The binder covered a largely helical surface of a YhcG N-terminal domain-containing protein from Chromatiaceae, where aromatic and aliphatic side chains lay among polar and basic ones. All structures and binding outcomes described here were computed, and none was measured.

Target sequence: MSEPNDLNDAPDRLLGELRGMITDAREQLAQTANAALTMLYWNLGSRLHREILGEKRAEYGTQIVAAVGRQLSGWLGSAFSEENLWRMIQFAEAFSSKPRRLTRR

Starting minibinder, 88 residues: MSKLEKEIEKLKELGKKLEESDDPKEKKKLFKKIKKQLKKVIKEKYKQGKIDPEFEQFLYAQIKKAEKAEGEEQEDKFLTLVNYVINL

A model of the two together, with the target as the first chain:
Amino acid sequence: MSEPNDLNDAPDRLLGELRGMITDAREQLAQTANAALTMLYWNLGSRLHREILGEKRAEYGTQIVAAVGRQLSGWLGSAFSEENLWRMIQFAEAFSSKPRRLTRR
Amino acid sequence: MSKLEKEIEKLKELGKKLEESDDPKEKKKLFKKIKKQLKKVIKEKYKQGKIDPEFEQFLYAQIKKAEKAEGEEQEDKFLTLVNYVINL
């Protein structure tokens, strides 16, 4: 019986190479996007944290974050809601430096 | 107790075991278990509408960063991330 798919074997090698190129490029783009997102949230959290540390009372810090959240979410979408801004502040606090207790040996 | 609450309690238990461990082999196994449990908690929070897709992506990126870290930094990142996710 003849080999009915000889032409298909040649495209299979090409398809494998092209799939690899596309997959690699997509993974690299995803890694770049993840790094950018991490830096953005850390920078936003850090800047907001610095702003509210200048306030004597927590109520004023809460008002600042709420006002910024209303404006940013209106401009840029719900990802920048007050709730997410607080999560970014908490992220920046938690990951600002290595915990001293774990390195105190 | 809800599904999310059950998964968070499992995550808390794993974090405590990691914090109390002095055995590098046990820590390696715990990192793998914690990664899996973090993904479960994050996925459930997303399914319940408690976090948006961009924040879910951000959290998965933090797990990947913790996996790539080495030595004490890796343990620090996993413990910090566990506490962060529990309190979201």
């Amino acid at each position: 019986m003849s080999e009915p798919n000889d032409l298909n074997d040649a495209p299979d090698r090409l398809l494998g190479e092209l799939r690899g190129m596309i997959t690699d490029a997509r993974e690299q783009l995803a890694q770049t996007a993840n790094a950018a997102l991490t830096m953005l949230y850390w920078n936003l959290g850090s800047r907001l944290h610095r702003e509210i540390l200048g306030e004597k009372r927590a109520e004023y810090g809460t008002q600042i974050v709420a006002a910024v959240g209303r404006q940013l979410s209106g401009w840029l979408g719900s990802a920048f809601s007050e709730e997410n801004l607080w999560r970014m502040i908490q992220f920046a606090e938690a990951f600002s430096s290595k915990p001293r207790r774990l390195t105190r040996r | 107790m809800s599904k999310l609450e059950k998964e968070i309690e499992k995550l808390k238990e794993l974090g405590k075991k990691l914090e109390e461990s002095d055995d590098p082999k046990e820590k390696k196994k715990l990192f793998k278990k914690i990664k899996k449990q973090l993904k479960k908690v994050i996925k459930e929070k997303y399914k319940q509408g408690k976090i948006d897709p961009e924040f879910e992506q951000f959290l998965y990126a933090q797990i990947k960063k913790a996996e790539k870290a080495e030595g004490e930094e890796q343990e620090d990142k996993f413990l910090t991330l566990v506490n962060y996710v529990i309190n979201l």

From the binder's helix 3, F55 and F58 rested against target Y41 and its neighbors. From helix 4, L81 and Y84 met target F95 and F91, respectively. Each mutant was built on the best design so far, the incumbent, and compared with it. Swaps always refer to binder residues.

## D52S/Q62P/Y84V

Binder D52 hydrogen-bonded to target N84, Q62 to target T38, and Y84 to the backbone of target R87. The mutant was strongly disfavored by the calculation, and no reliable complex emerged. Proline probably disturbed helix 3 and valine lacked tyrosine's reach, but their effects were not separated.

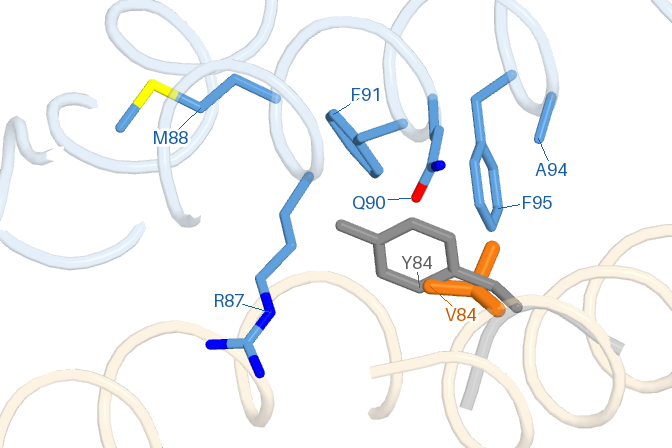
Y84V overlaid on the earlier pose, with the old side chain gray, the new one orange, and target residues including R87, Q90 and F91 blue. Throughout, dashed lines are the polar contacts of just the one model drawn; only those that persist from model to model count as bonds in the text.

## K65L/V82I

K65, in helix 3, grazed target T38, while V82, in helix 4, had no consistent partner. The modelled interaction became much stronger, making this the incumbent. L65 lay against target N34 and T38, and I82 reached target L102. The binder shifted, gaining a hydrogen bond from E54 to target S78 and losing one from Q57 to target N34. Added nonpolar contact plausibly helped, though neither swap could be credited alone.

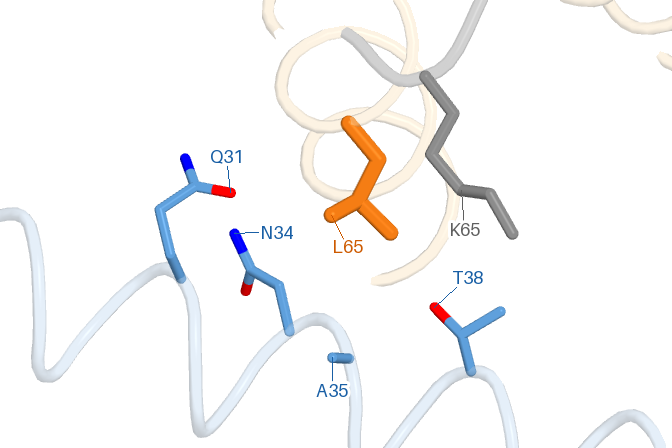
K65L beside target N34 and T38.

## E19K/I51Y/L65F

E19, in helix 1, touched target R101 and hydrogen-bonded to the backbone of target L102. Loop residue I51 met target R87, and L65 met target N34 and T38. Together the swaps were predicted to impair binding. Both new rings kept the old contacts in a shifted pose, but K19 disengaged, perhaps repelled by the target's basic tail.

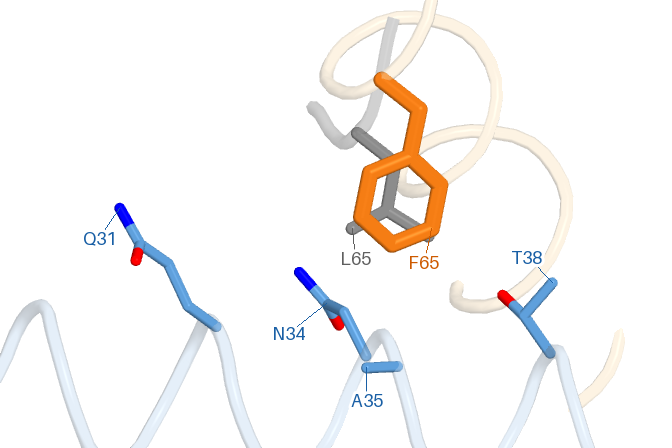
L65F with target N34, A35 and T38.

## F58V/L81W/Y84L

F58 sat against target L37, Y41 and F91, L81 against target F95, and Y84 against target Q90, F91 and F95. Predicted binding was far weaker. The binder could not be placed with confidence, possibly because two central rings had gone at once.

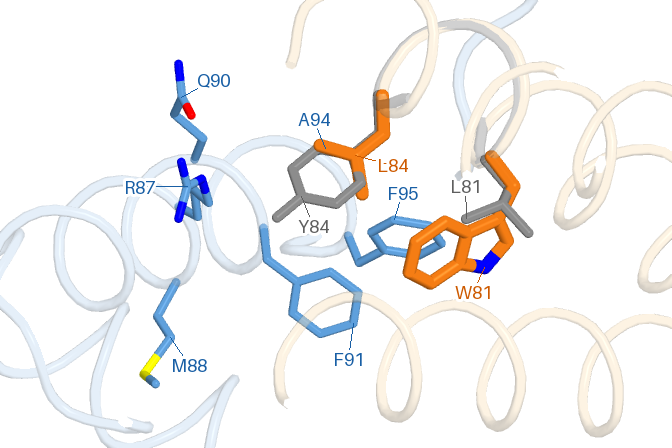
Y84L and L81W superimposed on the earlier pose, near target R87, F91 and F95.

## E54K/L65V/Y84R

E54, in helix 3, hydrogen-bonded to target S78, L65 touched target N34 and T38, and Y84 bonded to the backbone of target R87. The calculation heavily disfavored this combination and gave no dependable pose. One possible cause was the arginine, which put positive charge near target R87 in place of an aromatic ring.

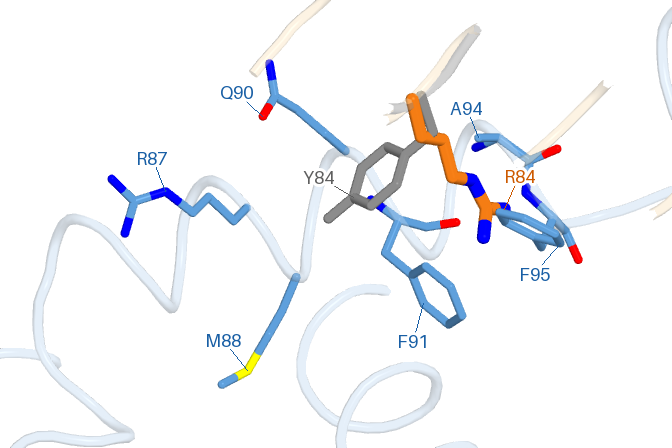
Y84R laid onto the earlier pose, with target R87, Q90 and F91.

## E19D/F58M

E19 contacted target R101 and L102, and F58 lay among target L37, Y41 and F91. The mutant was predicted to bind much more weakly, with its placement uncertain. Aspartate may have been too short, and flexible methionine may have substituted poorly for a flat ring.

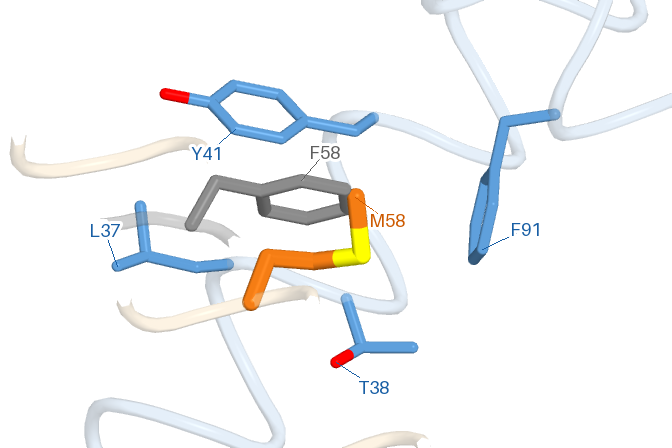
F58M facing target L37, Y41 and F91.

## G15A/K64D

G15, in helix 1, only brushed target L102, as K64, in helix 3, did target N34. Predicted binding was essentially unchanged, and the incumbent stayed. A15 made no lasting contact and D64 remained marginal, which suggested that these peripheral positions contributed little.

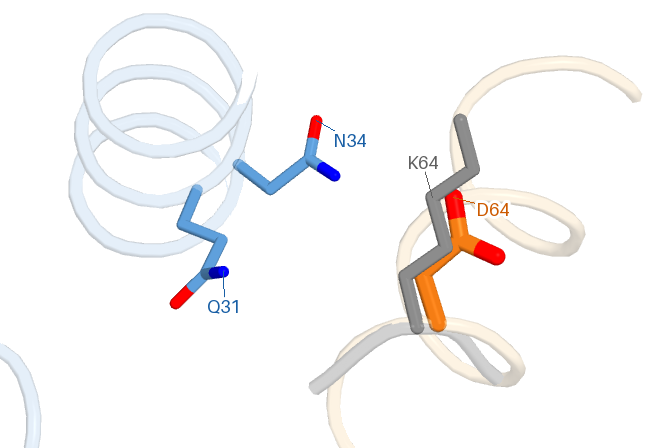
K64D near target Q31 and N34.

## K68R/L81W

K68, in helix 3, skimmed target Q31, and L81 rested on target F95. The modelled interaction weakened sharply, even though R68 hydrogen-bonded to target Q31 and W81 touched both target F91 and F95. Elsewhere, E54 lost target S78, Q62 lost target F91, and L65 lost target T38. The bulky tryptophan may have made its new contact at the expense of the wider fit.

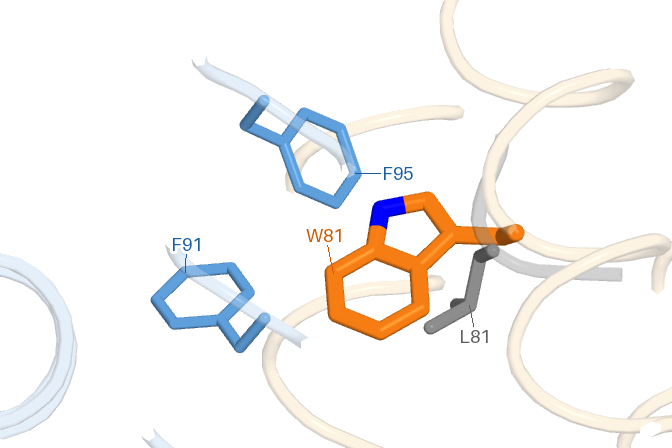
L81W against target F91 and F95.

## E19M/D76F/I82M

E19 and I82 both touched target L102, while D76, in helix 4, touched target P99. This mutant was disfavored by the calculation. F76 met target R100 instead, neither methionine held a steady contact, and Y84 parted from target F95. A looser hold on the target's C-terminal region was a likely explanation.

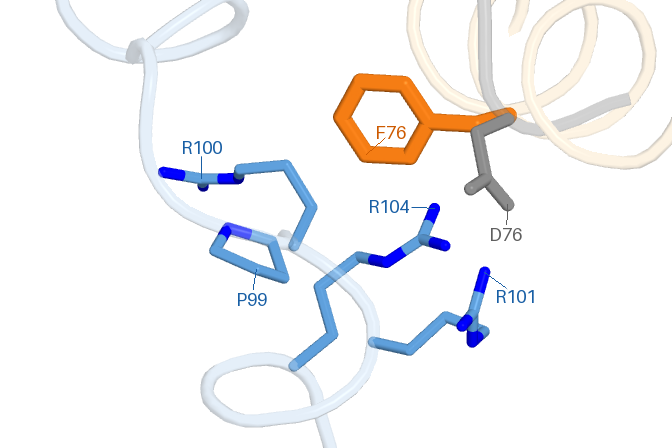
D76F beside target P99, R100 and R101.

## G15F/F55Q/E75D

G15 lay just within reach of target L102, F55 covered target Y41, N84 and R87, and E75, in helix 4, formed a salt bridge with target R101. The swaps were predicted to impair binding severely. No trustworthy pose was available to show why, although polar glutamine may have been a poor replacement for the nonpolar ring.

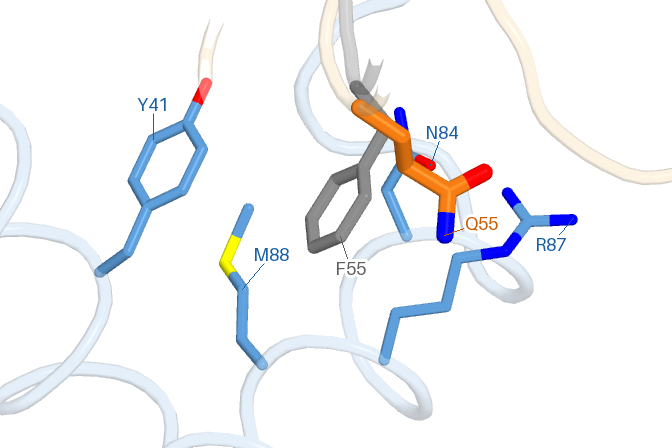
F55Q overlaid on the earlier pose, among target Y41, N84 and R87.

## F58W/L81A

F58 contacted target L37, Y41 and F91, and L81 contacted target F95. Computed binding fell steeply, leaving no well-defined complex. Tryptophan may have overfilled the first site, or alanine underfilled the second.

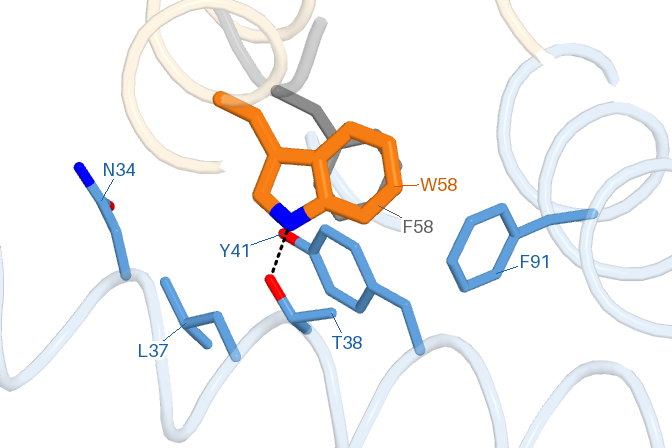
F58W with target L37, Y41 and F91.

## D52S/F58K/D76E

Loop residue D52 bonded to target N84, F58 faced target L37, Y41 and F91, and D76 met target P99. The calculation strongly disfavored the mutant and could not position it reliably. Placing a charged lysine on a hydrophobic patch was a plausible cost.

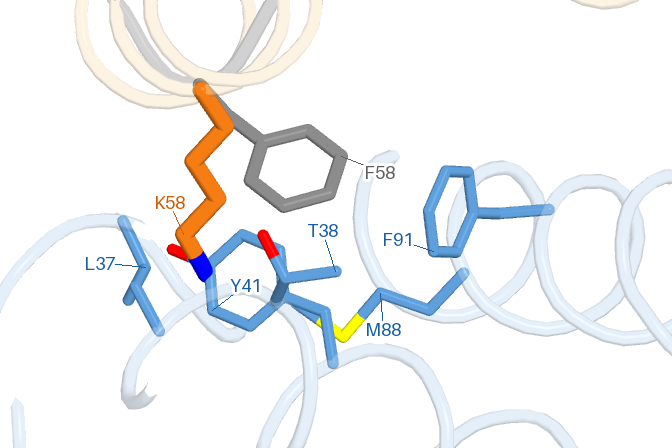
F58K superimposed on the earlier pose, facing target L37, Y41 and F91.

## G15M/F55Y

G15 grazed target L102, and F55 lay on target Y41, N84 and R87. The modelled interaction was about as strong as before, so neither swap was retained. M15 had no regular partner, while Y55 preserved the ring's contacts and added a hydrogen bond to the backbone of target R87. That bond may merely have repaid the cost of taking the hydroxyl out of water.

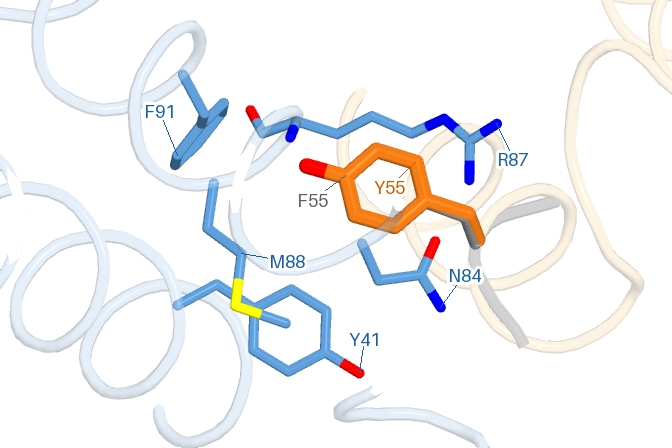
F55Y among target Y41, N84 and R87.

## E54G/F55M/A61V

In helix 3, E54 engaged target S78 and A79, F55 covered target Y41, N84 and R87, and A61 touched target N34. Much weaker binding was predicted. In the shifted pose, G54 only skimmed target Y41, M55 kept only target R87, and V61 stayed on target N34. Glycine removed a hydrogen-bonding side chain and may also have loosened the helix.

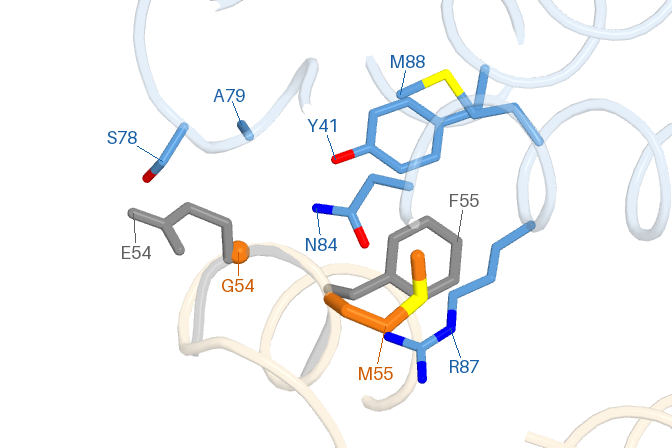
F55M and E54G near target Y41, S78, A79 and R87.

## K16I/F55M/K77Y

K16, in helix 1, and K77, in helix 4, made glancing contact with target L102 and F95, respectively, while F55 met target Y41, N84 and R87. The mutant was predicted to bind more tightly and became the incumbent. Y77 nestled against target F95, K98, P99 and L102, M55 kept target N84 and R87, and I16 had no stable contact. As the binder shifted, L65 reached target T103 and A69 reached target L102, although E54 lost its bond to target S78. The broad tyrosine contact was the likeliest source of the gain, but it was never tested alone.

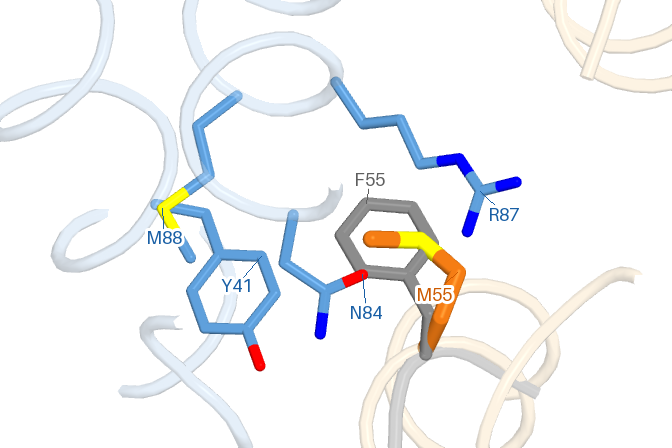
F55M beside target Y41, N84 and R87.

## E54L/F58K/Q62E

E54 touched target A79, F58 still lay on target L37, Y41 and F91, and Q62 bonded to target T38 beside target F91. The modelled interaction became far weaker, and no convincing pose remained. New charges at binder positions 58 and 62 probably suited this largely nonpolar surface poorly.

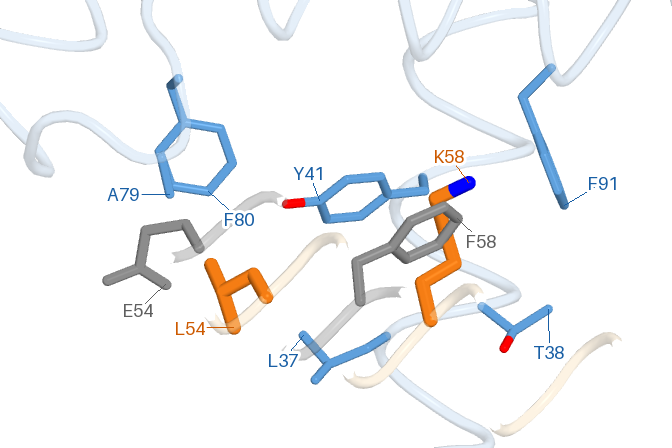
F58K and E54L with target L37, Y41, A79 and F91.

## D76E/L81E

D76 now formed a salt bridge with target K98, and L81 remained on target F95. The pair was predicted to impair binding greatly, leaving the binding geometry unresolved. Because D76E conserved its charge, the carboxylate placed against target F95 was the more probable cause.

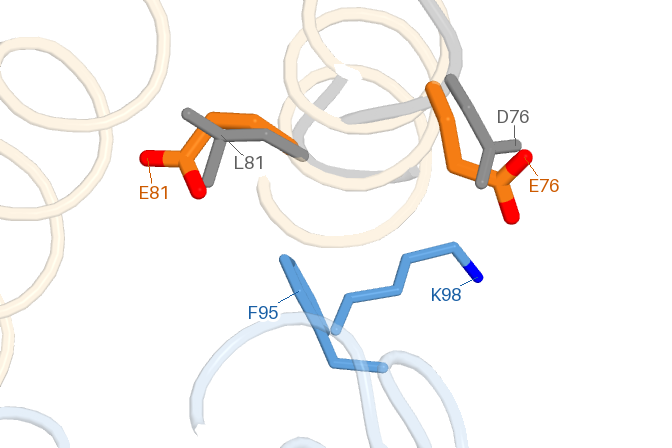
D76E and L81E laid onto the earlier pose, near target F95 and K98.

## What the predictions favored

The best design carried K16I/F55M/K65L/K77Y/V82I. It had a confidently modelled interface and was predicted to bind much more tightly than the starting design.

Final sequence: MSKLEKEIEKLKELGIKLEESDDPKEKKKLFKKIKKQLKKVIKEKYKQGKIDPEMEQFLYAQIKLAEKAEGEEQEDYFLTLINYVINL

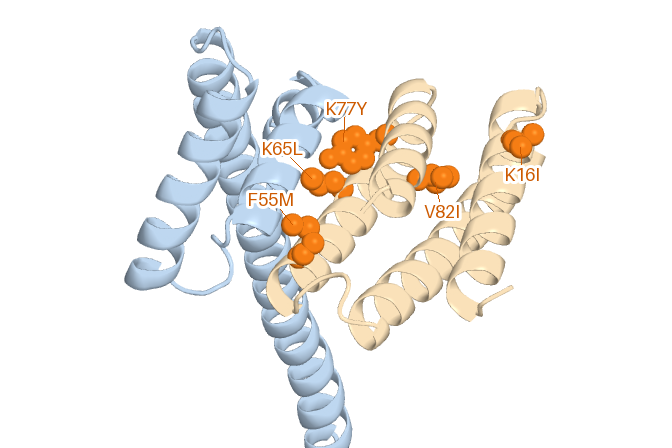
The final complex, with the target pale blue, the binder pale orange, and side chains that differ from the start shown as orange spheres.

The predictions favored a nonpolar center on binder helices 3 and 4: phenylalanine at 58 against target L37, Y41 and F91, leucine at 81 on target F95, and tyrosine at 84, which covered target F91 and F95 while bonding to the backbone of target R87. Every mutant altering one of these was strongly disfavored, although each carried several swaps. Both predicted gains extended this center, one with aliphatic residues at 65 and 82, the other with swaps that included tyrosine at 77. In the final pose, L65 and Y77 both met target L102, whereas I82 no longer made steady contact.

Around the center, the favored design kept hydrogen bonds from D52 to target N84 and from Q62 to target T38. Acidic residues faced the basic tail, E73 pairing with target R101 and R105, and D76 with target K98. Position 55 accommodated phenylalanine, tyrosine or, depending on the accompanying swaps, methionine. The calculations argued against charge or substantial size changes at 58, 81 and 84 and, more tentatively, against proline or glycine in helix 3.